Side-chain swaps in a minibinder against dynein light chain

The target was a dynein light chain from Cyprinoidei: MSKTSMEIFKSDMSDEMQREALQVALLAVNMYENENDIAVYMVKEFDRRHEGTWHCIMGNSGFFVQHQGNSLILFCVAGKRITLFRTA

The starting design was a 91-residue minibinder: SYDKKEVLLYLKSLKKKVKENKEHPSVEATINEMISKVEGSDDSAVLYEVIKLAKEMVKSPDASEDAKTFFEALIMLLALQLGENPKEAVN

Co-folded model of the target and the binder:
């Protein structure tokens, strides 16, 4: 009955990259309670694994980002809303 | 065949949380068994054994609701490592 929330709200990532974002987020939310630390972990991991400059926004606020194609994911893991995307 | 470092990182972090939250001793003991299994094998087949243990913990009256949430997240992580659907893996 208990559930861990996991849902992708919007993504233009490949299936493989979506899986990777979910995996890194599961690690991050397990290691950190502070959302800033979660965001830093996400960015550092994606910078390490992929080209470009990565950014992460935590929380449910109004925003708009211009991003590289095939790099945006907006999702929820463990009750945390996460946006991850690449520029340049 | 699977990212052993990531799985161990998750398990060791979970062990720390379980200790800090003063969970029932059987919860930590199960995490120690999971760690031992992962340390002992590079074969991704071991992840199915860990999933089985995690599912037992999700059903266990000894595990708090917070602990059960982390075991469900572990199941999802392991499913992702196996190339399987994480939501279906939890049930």
């Amino acid at each position: 009955m208990s559930k861990t929330s996991m849902e992708i709200f919007k993504s233009d990532m490949s299936d493989e990259m979506q899986r990777e974002a979910l995996q890194v987020a599961l690690l991050a939310v397990n290691m950190y309670e502070n959302e800033n630390d979660i965001a830093v972990y996400m960015v550092k991991e994606f910078d390490r694994r992929h080209e470009g400059t990565w950014h992460c926004i935590m929380g449910n606020s109004g925003f708009f980002v211009q991003h590289q194609g095939n790099s945006l994911i907006l999702f929820c893991v463990a009750g945390k809303r996460i946006t991850l995307f690449r520029t340049a | 065949s699977y990212d052993k470092k990531e799985v161990l990182l998750y398990l060791k972090s979970l062990k720390k949380k379980v200790k800090e939250n003063k969970e029932h001793p059987s919860v930590e003991a199960t995490i120690n068994e999971m760690i031992s299994k992962v340390e002992g094998s590079d074969d991704s087949a071991v992840l199915y054994e860990v999933i089985k243990l995690a599912k037992e913990m999700v059903k266990s009256p000894d595990a708090s609701e917070d602990a059960k949430t982390f075991f469900e997240a572990l199941i999802m992580l392991l499913a992702l490592q196996l190339g399987e659907n994480p939501k279906e893996a939890v049930n």

The site centred on a helical stretch of the target, where nonpolar L22, L26, L27 and M31 lay among polar R19, Q23 and N30. Around it were the target's strand residue M6, loop residues K3, T4, E33 and A78, and helical Y41 and R49. In the starting binder, helix 1 covered target L27, N30 and M31, helix 4 ran across target T4, M6 and the face from R19 to L26, and P86 in helix 5 rested on target M6.

All structures and binding outcomes here were computed, and none was checked by experiment. Each step made one or more swaps in the binder and was compared with the parent sequence, meaning the best design up to that point.

1. E72K vs. the parent sequence: predicted to be weaker. In helix 4 of the binder, E72 had hydrogen-bonded to target T4. The lysine variant could not be placed reliably, so there were no new contacts to read. One possible reason was the charge reversal, which would put a positive group near the target's K3. The parent was kept.

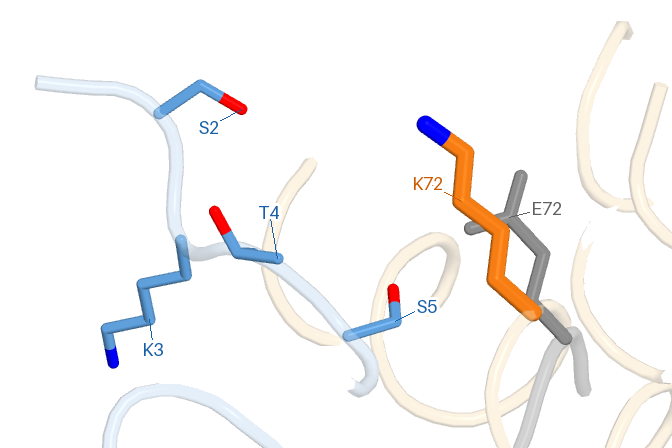
Binder swap E72K beside target K3 and T4, with the old side chain in gray, the new one in orange and target residues in blue. The close-ups each come from a single predicted structure, whose polar contacts are dashed; the text counts only contacts that most of the models share.

2. M76W came back with its predicted affinity sharply down. Binder M76, in helix 4, had lain against target M6 and L26, whereas the tryptophan version gave no trustworthy binding geometry. Methionine is slender and can bend to fit a gap, so the broad, rigid indole was probably too much for this space. The swap was dropped.

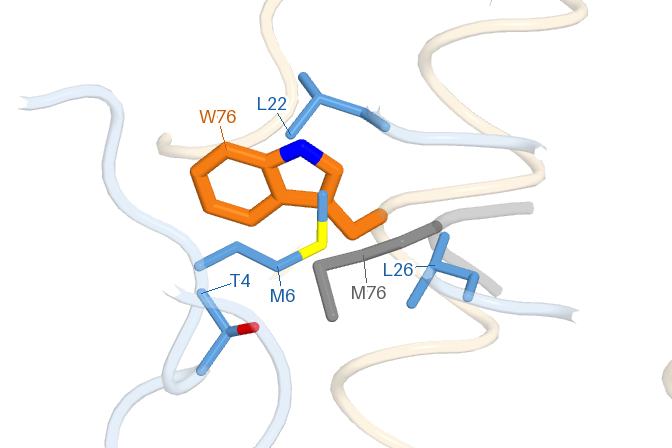
Binder swap M76W with target T4, M6, L22 and L26.

3. By the model's reckoning, the S13I variant was a weaker binder than the parent sequence. The serine in helix 1 had hydrogen-bonded to target N30. Isoleucine leaned on target N30 and M31 instead, and binder Y10 lost its backbone hydrogen bond to N30. The larger, branched side chain may have nudged the helix out of position, and it was not kept.

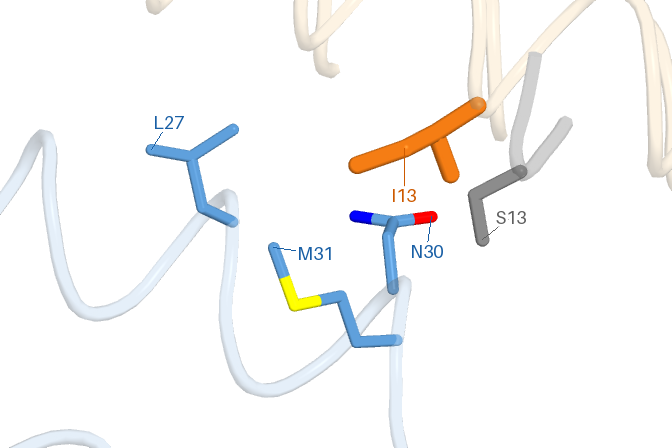
Binder swap S13I with target L27, N30 and M31.

4. The complex formed with the F70R binder was predicted to be far tighter than with the parent sequence. The phenylalanine in helix 4 had only grazed target N30. Arginine hydrogen-bonded to both the side chain and backbone of N30 and made a salt bridge with target E33, while binder K17 gave up its bond to the N30 backbone. A long side chain ending in several hydrogen-bond donors apparently suited this polar patch much better than a ring with none. This variant became the parent.

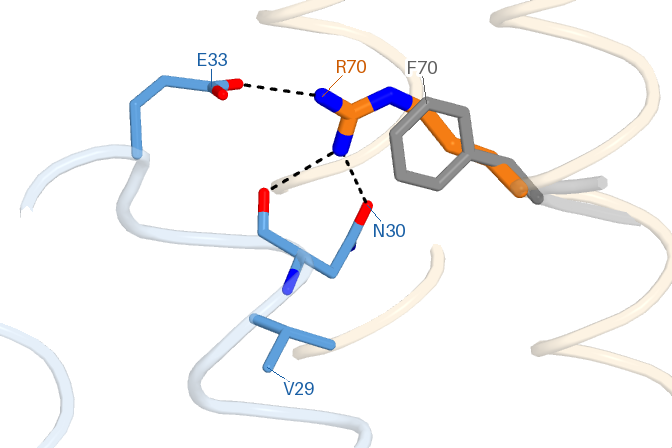
Binder swap F70R with target V29, N30 and E33.

5. The binder was altered by E72S, and its modelled grip stayed about as it was. Glutamate had rested against target T4 and hydrogen-bonded to it, while serine hardly reached it. That bond therefore seemed dispensable, which suggested that the trouble in step 1 came from introducing lysine more than from removing glutamate. The parent kept E72.

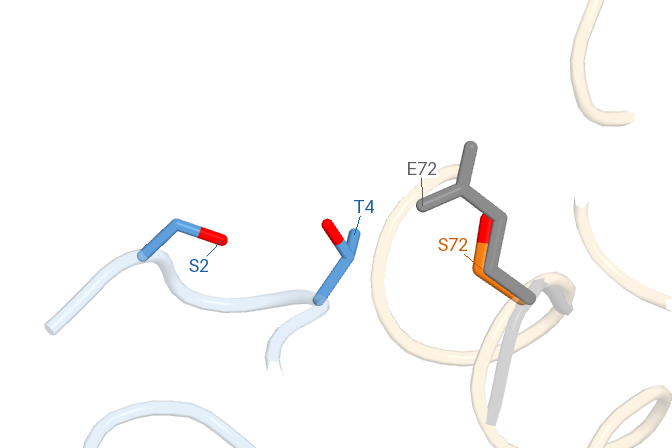
Binder swap E72S with target S2 and T4.

6. L9F, K17M and P86A together vs. the parent sequence: much weaker in the prediction. In helix 1, position 9 moved its contact from target L27 to M31, and position 17 went from brushing target E33 to brushing N30 and M31. In helix 5, alanine still touched target M6, as proline had. Elsewhere, binder E6 lost its salt bridge with target R49, binder Y10 its contact with target L26, and binder R70 its bond to the target N30 side chain. Those losses suggested a shifted fit, though no single swap could be blamed. All three were discarded.

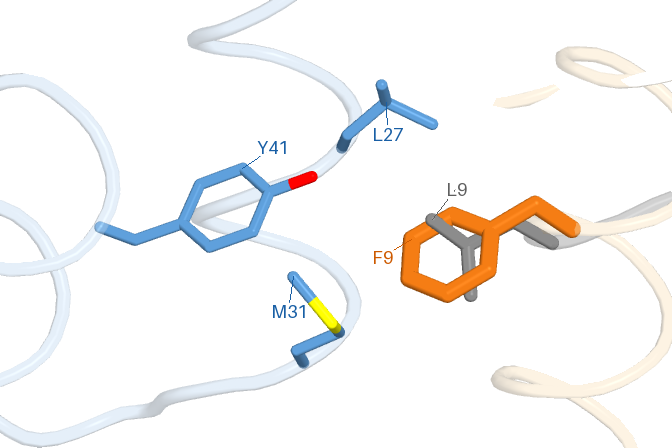
Binder swap L9F with target L27, M31 and Y41.

7. The combination of E72Q, L77E and L80F, all in helix 4, sent predicted affinity steeply down. Binder E72 had bonded to target T4, L77 had covered target Q23 and L26, and L80 had sat against target R19, L22 and Q23. The variant's placement was too uncertain to assign contacts. Burying a charge against target L26 or crowding the interface with a ring were both plausible causes, but the step did not separate them. The parent stood.

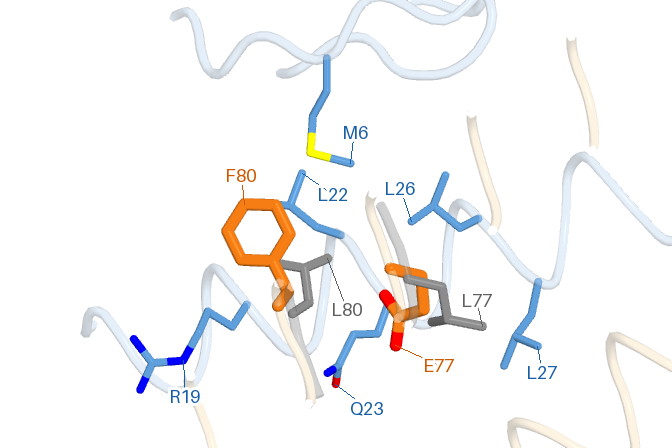
Binder swaps L77E and L80F, with the variant laid onto the parent's pose, near target R19, L22, Q23 and L26.

8. As the model saw it, R70M made a far weaker binder than the parent sequence. Methionine held no lasting contact with the target, so arginine's bonds to target N30 and E33 were gone, and binder M76 also came off target L26. Binder S13 and K17 regained hydrogen bonds to N30 without making up the difference. Together with step 4, this pointed to arginine's charged tip as the useful part, since a long flexible chain alone did not suffice. R70 stayed.

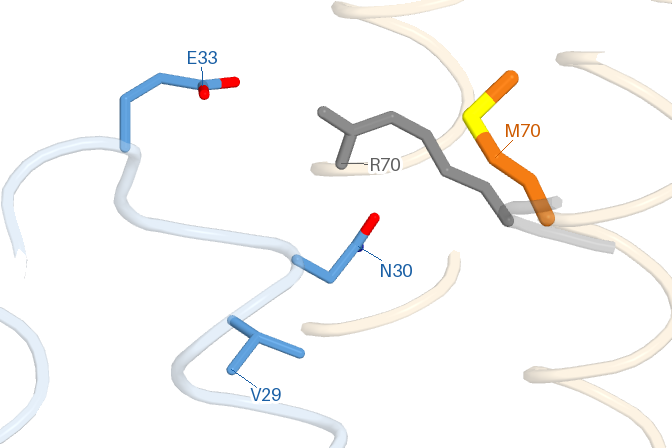
Binder swap R70M with target V29, N30 and E33.

9. With L80N, the complex was expected to be much looser than with the parent sequence. Leucine had nestled against target R19, L22 and Q23. Asparagine still touched R19 and L22 and added hydrogen bonds to R19 and Q23, and binder E72, L77 and P86 gained contacts too. The contacts alone did not explain the loss. An amide must shed water to enter an interface, and its new bonds may not have repaid that cost or replaced leucine's nonpolar burial. L80 was retained.

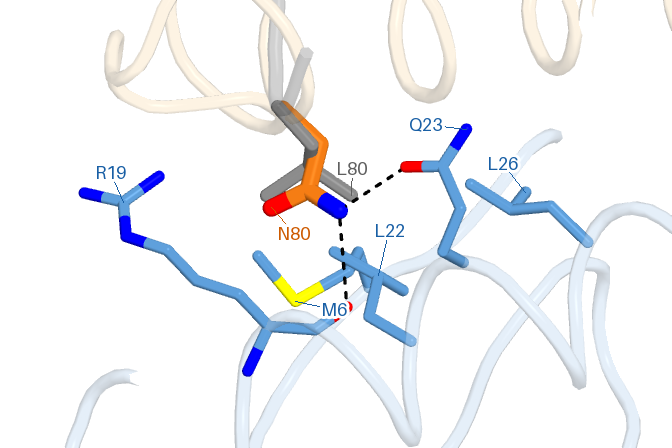
Binder swap L80N with target R19, L22 and Q23.

10. Swapping in M76Q left the predicted hold on the target essentially unchanged. Methionine had contacted target T4, M6 and L26. Glutamine kept M6, let go of L26 and hydrogen-bonded to the T4 backbone, apparently an even trade. Set beside the tryptophan of step 2, this suggested that a slim, flexible shape mattered more here than being nonpolar. The parent kept M76.

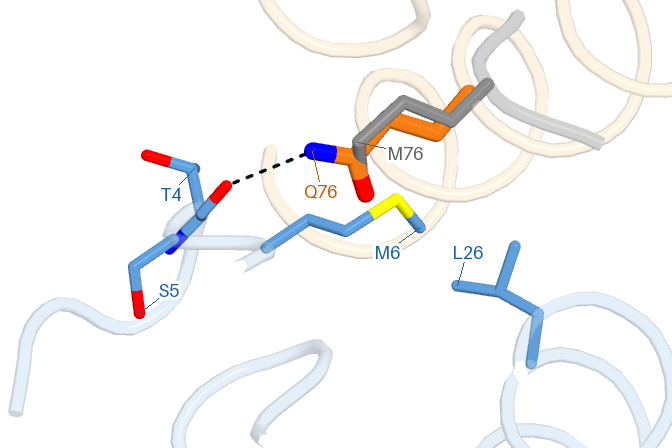
Binder swap M76Q with target T4, M6 and L26.

11. Y10N vs. the parent sequence: computed to be far weaker. The tyrosine in helix 1 had spanned target L26, L27 and N30, with a backbone hydrogen bond to N30. Asparagine reached only the leucines. Binder R70 moved a hydrogen bond from the backbone of target N30 to that of V29, and binder E6 and M76 lost contact with target L27 and L26, respectively. The ring seemed to support the fit of both helices, and the swap was dropped.

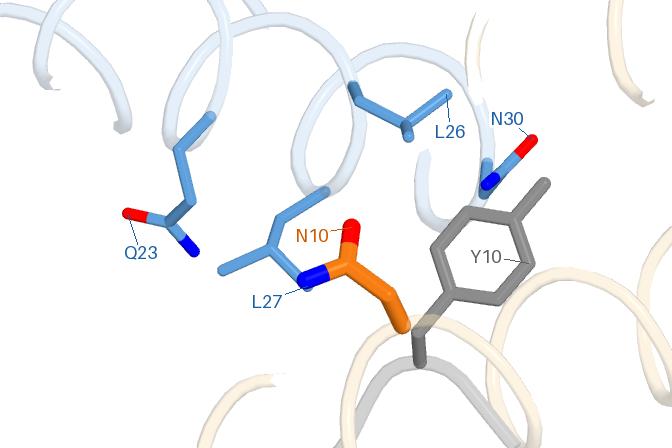
Binder swap Y10N with target L26, L27 and N30.

12. For E6F, Y10W and L14I together, all in helix 1, predicted affinity was well down, a large loss. Binder F6 touched target Q23 and L27 but could not replace the glutamate's salt bridge with target R49. Binder W10 covered the same residues as tyrosine without the backbone bond to target N30, and position 14 still only skimmed N30. Binder S13, Q81 and E84 gained hydrogen bonds, but M76 and L77 both left target L26. Bulkier groups may have pried helix 4 off that leucine, though the individual effects were unresolved. None was kept.

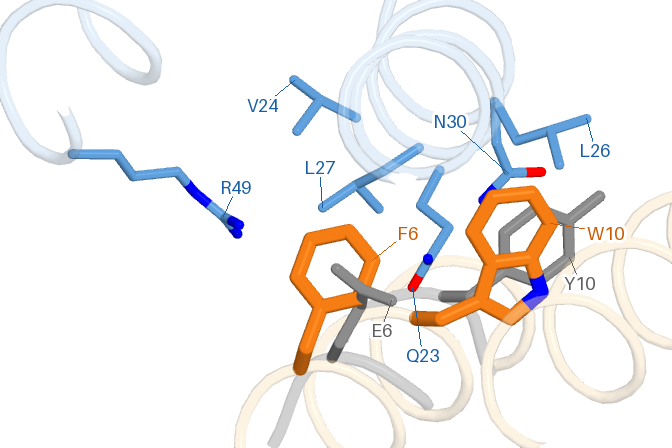
Binder swaps Y10W and E6F with target Q23, L26, L27, N30 and R49.

13. The model rated the Y10F variant a stronger binder than the parent sequence. Phenylalanine preserved the contacts with target L26, L27 and N30 as well as the backbone hydrogen bond, and binder R70 picked up a contact with target M1. So little changed that the contacts gave no clear explanation. Tyrosine's hydroxyl had made no bond to the target, so removing it may have made the ring cheaper to bury. Y10F joined F70R in the parent.

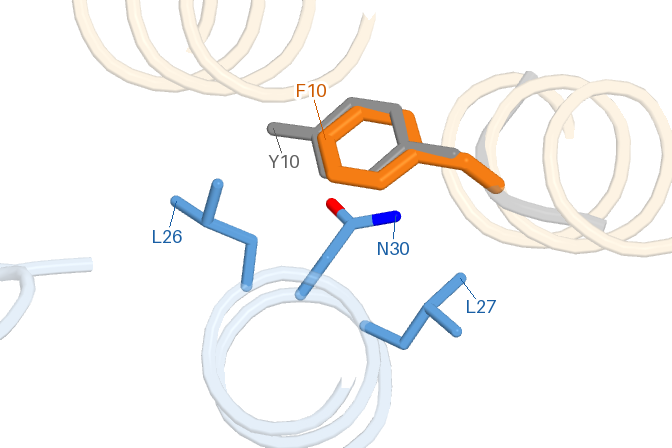
Binder swap Y10F with target L26, L27 and N30.

14. The complex bearing L14S, A73L and G83E was predicted to be tighter than that of the parent sequence. In helix 1, serine hydrogen-bonded to target N30, which leucine had scarcely met. In helix 4, alanine's faint contacts with target M1, T4 and L26 gave way to a leucine seated against target L26 and A78. In a binder loop, where glycine had no stable contact, glutamate lay along target R19 and formed a salt bridge. Binder R70 and K87 lost contact with target M1 and M6, respectively. Each swap made chemical sense, but none was tested alone, and all three were carried forward.

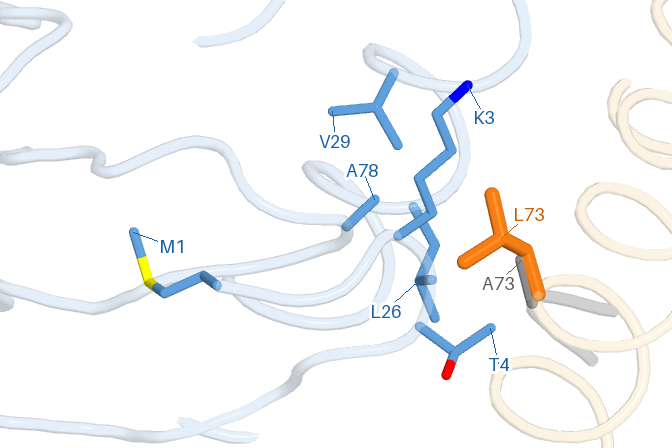
Binder swap A73L with target T4, L26, V29 and A78.

15. The binder was changed by Q81N, with no real effect on its computed grip. Both amides, in helix 4, made only glancing contact with target Q23, so the position appeared peripheral. Binder E6 meanwhile exchanged its salt bridge with target R49 for a hydrogen bond and contact with Q23. The parent kept Q81.

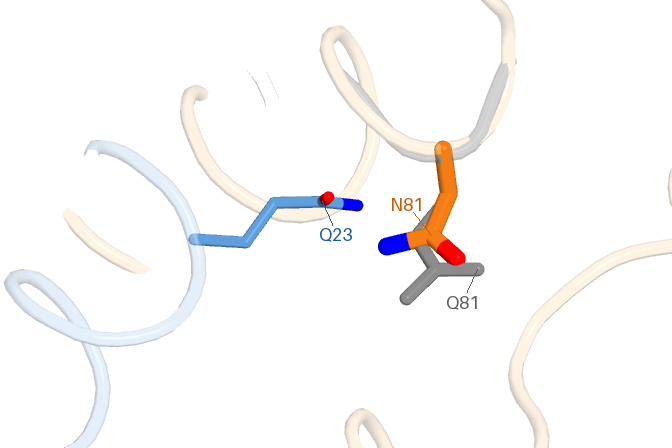
Binder swap Q81N with target Q23.

16. S13A vs. the parent sequence: predicted to be equivalent. In this parent the serine only brushed target N30 and M31, and alanine did likewise. Given the isoleucine result in step 3, small size probably counted for more than the hydroxyl. S13 remained.

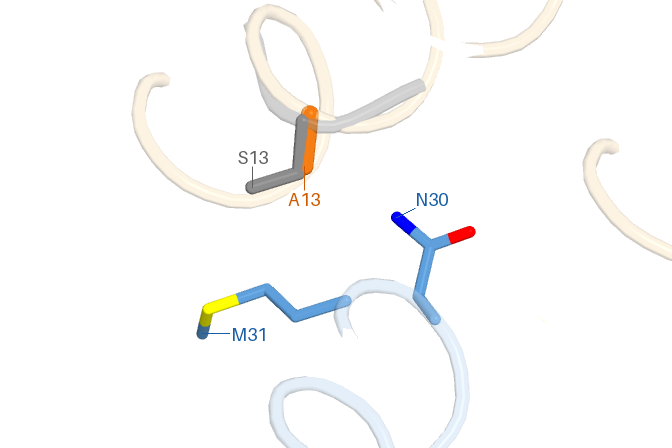
Binder swap S13A with target N30 and M31.

The best design overall was the one from step 14, carrying Y10F, L14S, F70R, A73L and G83E. It was predicted to bind far better than the start, with a confidently modelled interface.

Its sequence was: SYDKKEVLLFLKSSKKKVKENKEHPSVEATINEMISKVEGSDDSAVLYEVIKLAKEMVKSPDASEDAKTRFELLIMLLALQLEENPKEAVN

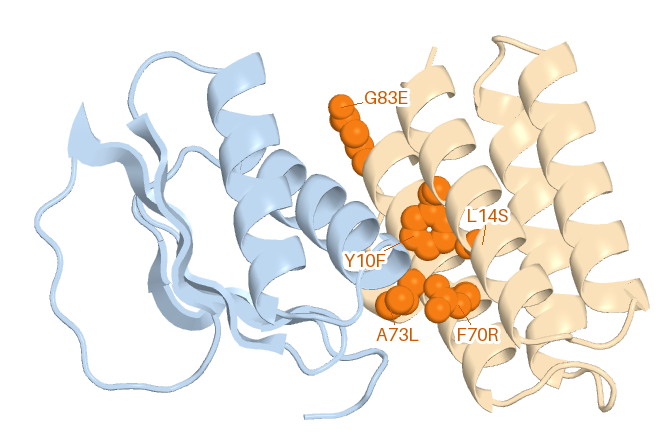
The whole final complex, with the target in pale blue, the binder in pale orange and side chains that differ from the start as orange spheres.

Taken together, the predictions favored nonpolar cover over the target's L22, L26, L27 and M6. On the binder, that meant phenylalanine at 10, leucine at 80 and a slim side chain at 76, where methionine and glutamine served about equally. Leucines at 9, 73 and 77 completed the surface, although those positions were only changed in combination.

Around that core they favored matched polar partners, above all arginine at binder position 70 for target N30. Its hydrogen bonds to N30 persisted in the final complex, while its salt bridge with target E33 did not. The best design also paired binder S14 with target N30, binder E83 with target R19 and binder E6 with target R49, none of them tested in isolation. Binder positions 13, 72 and 81 tolerated smaller side chains.

The predictions disfavored isoleucine at binder position 13, tryptophan at 76, lysine at 72, nonpolar residues at 70, and asparagine in place of the ring at 10 or the leucine at 80, even when it brought new hydrogen bonds.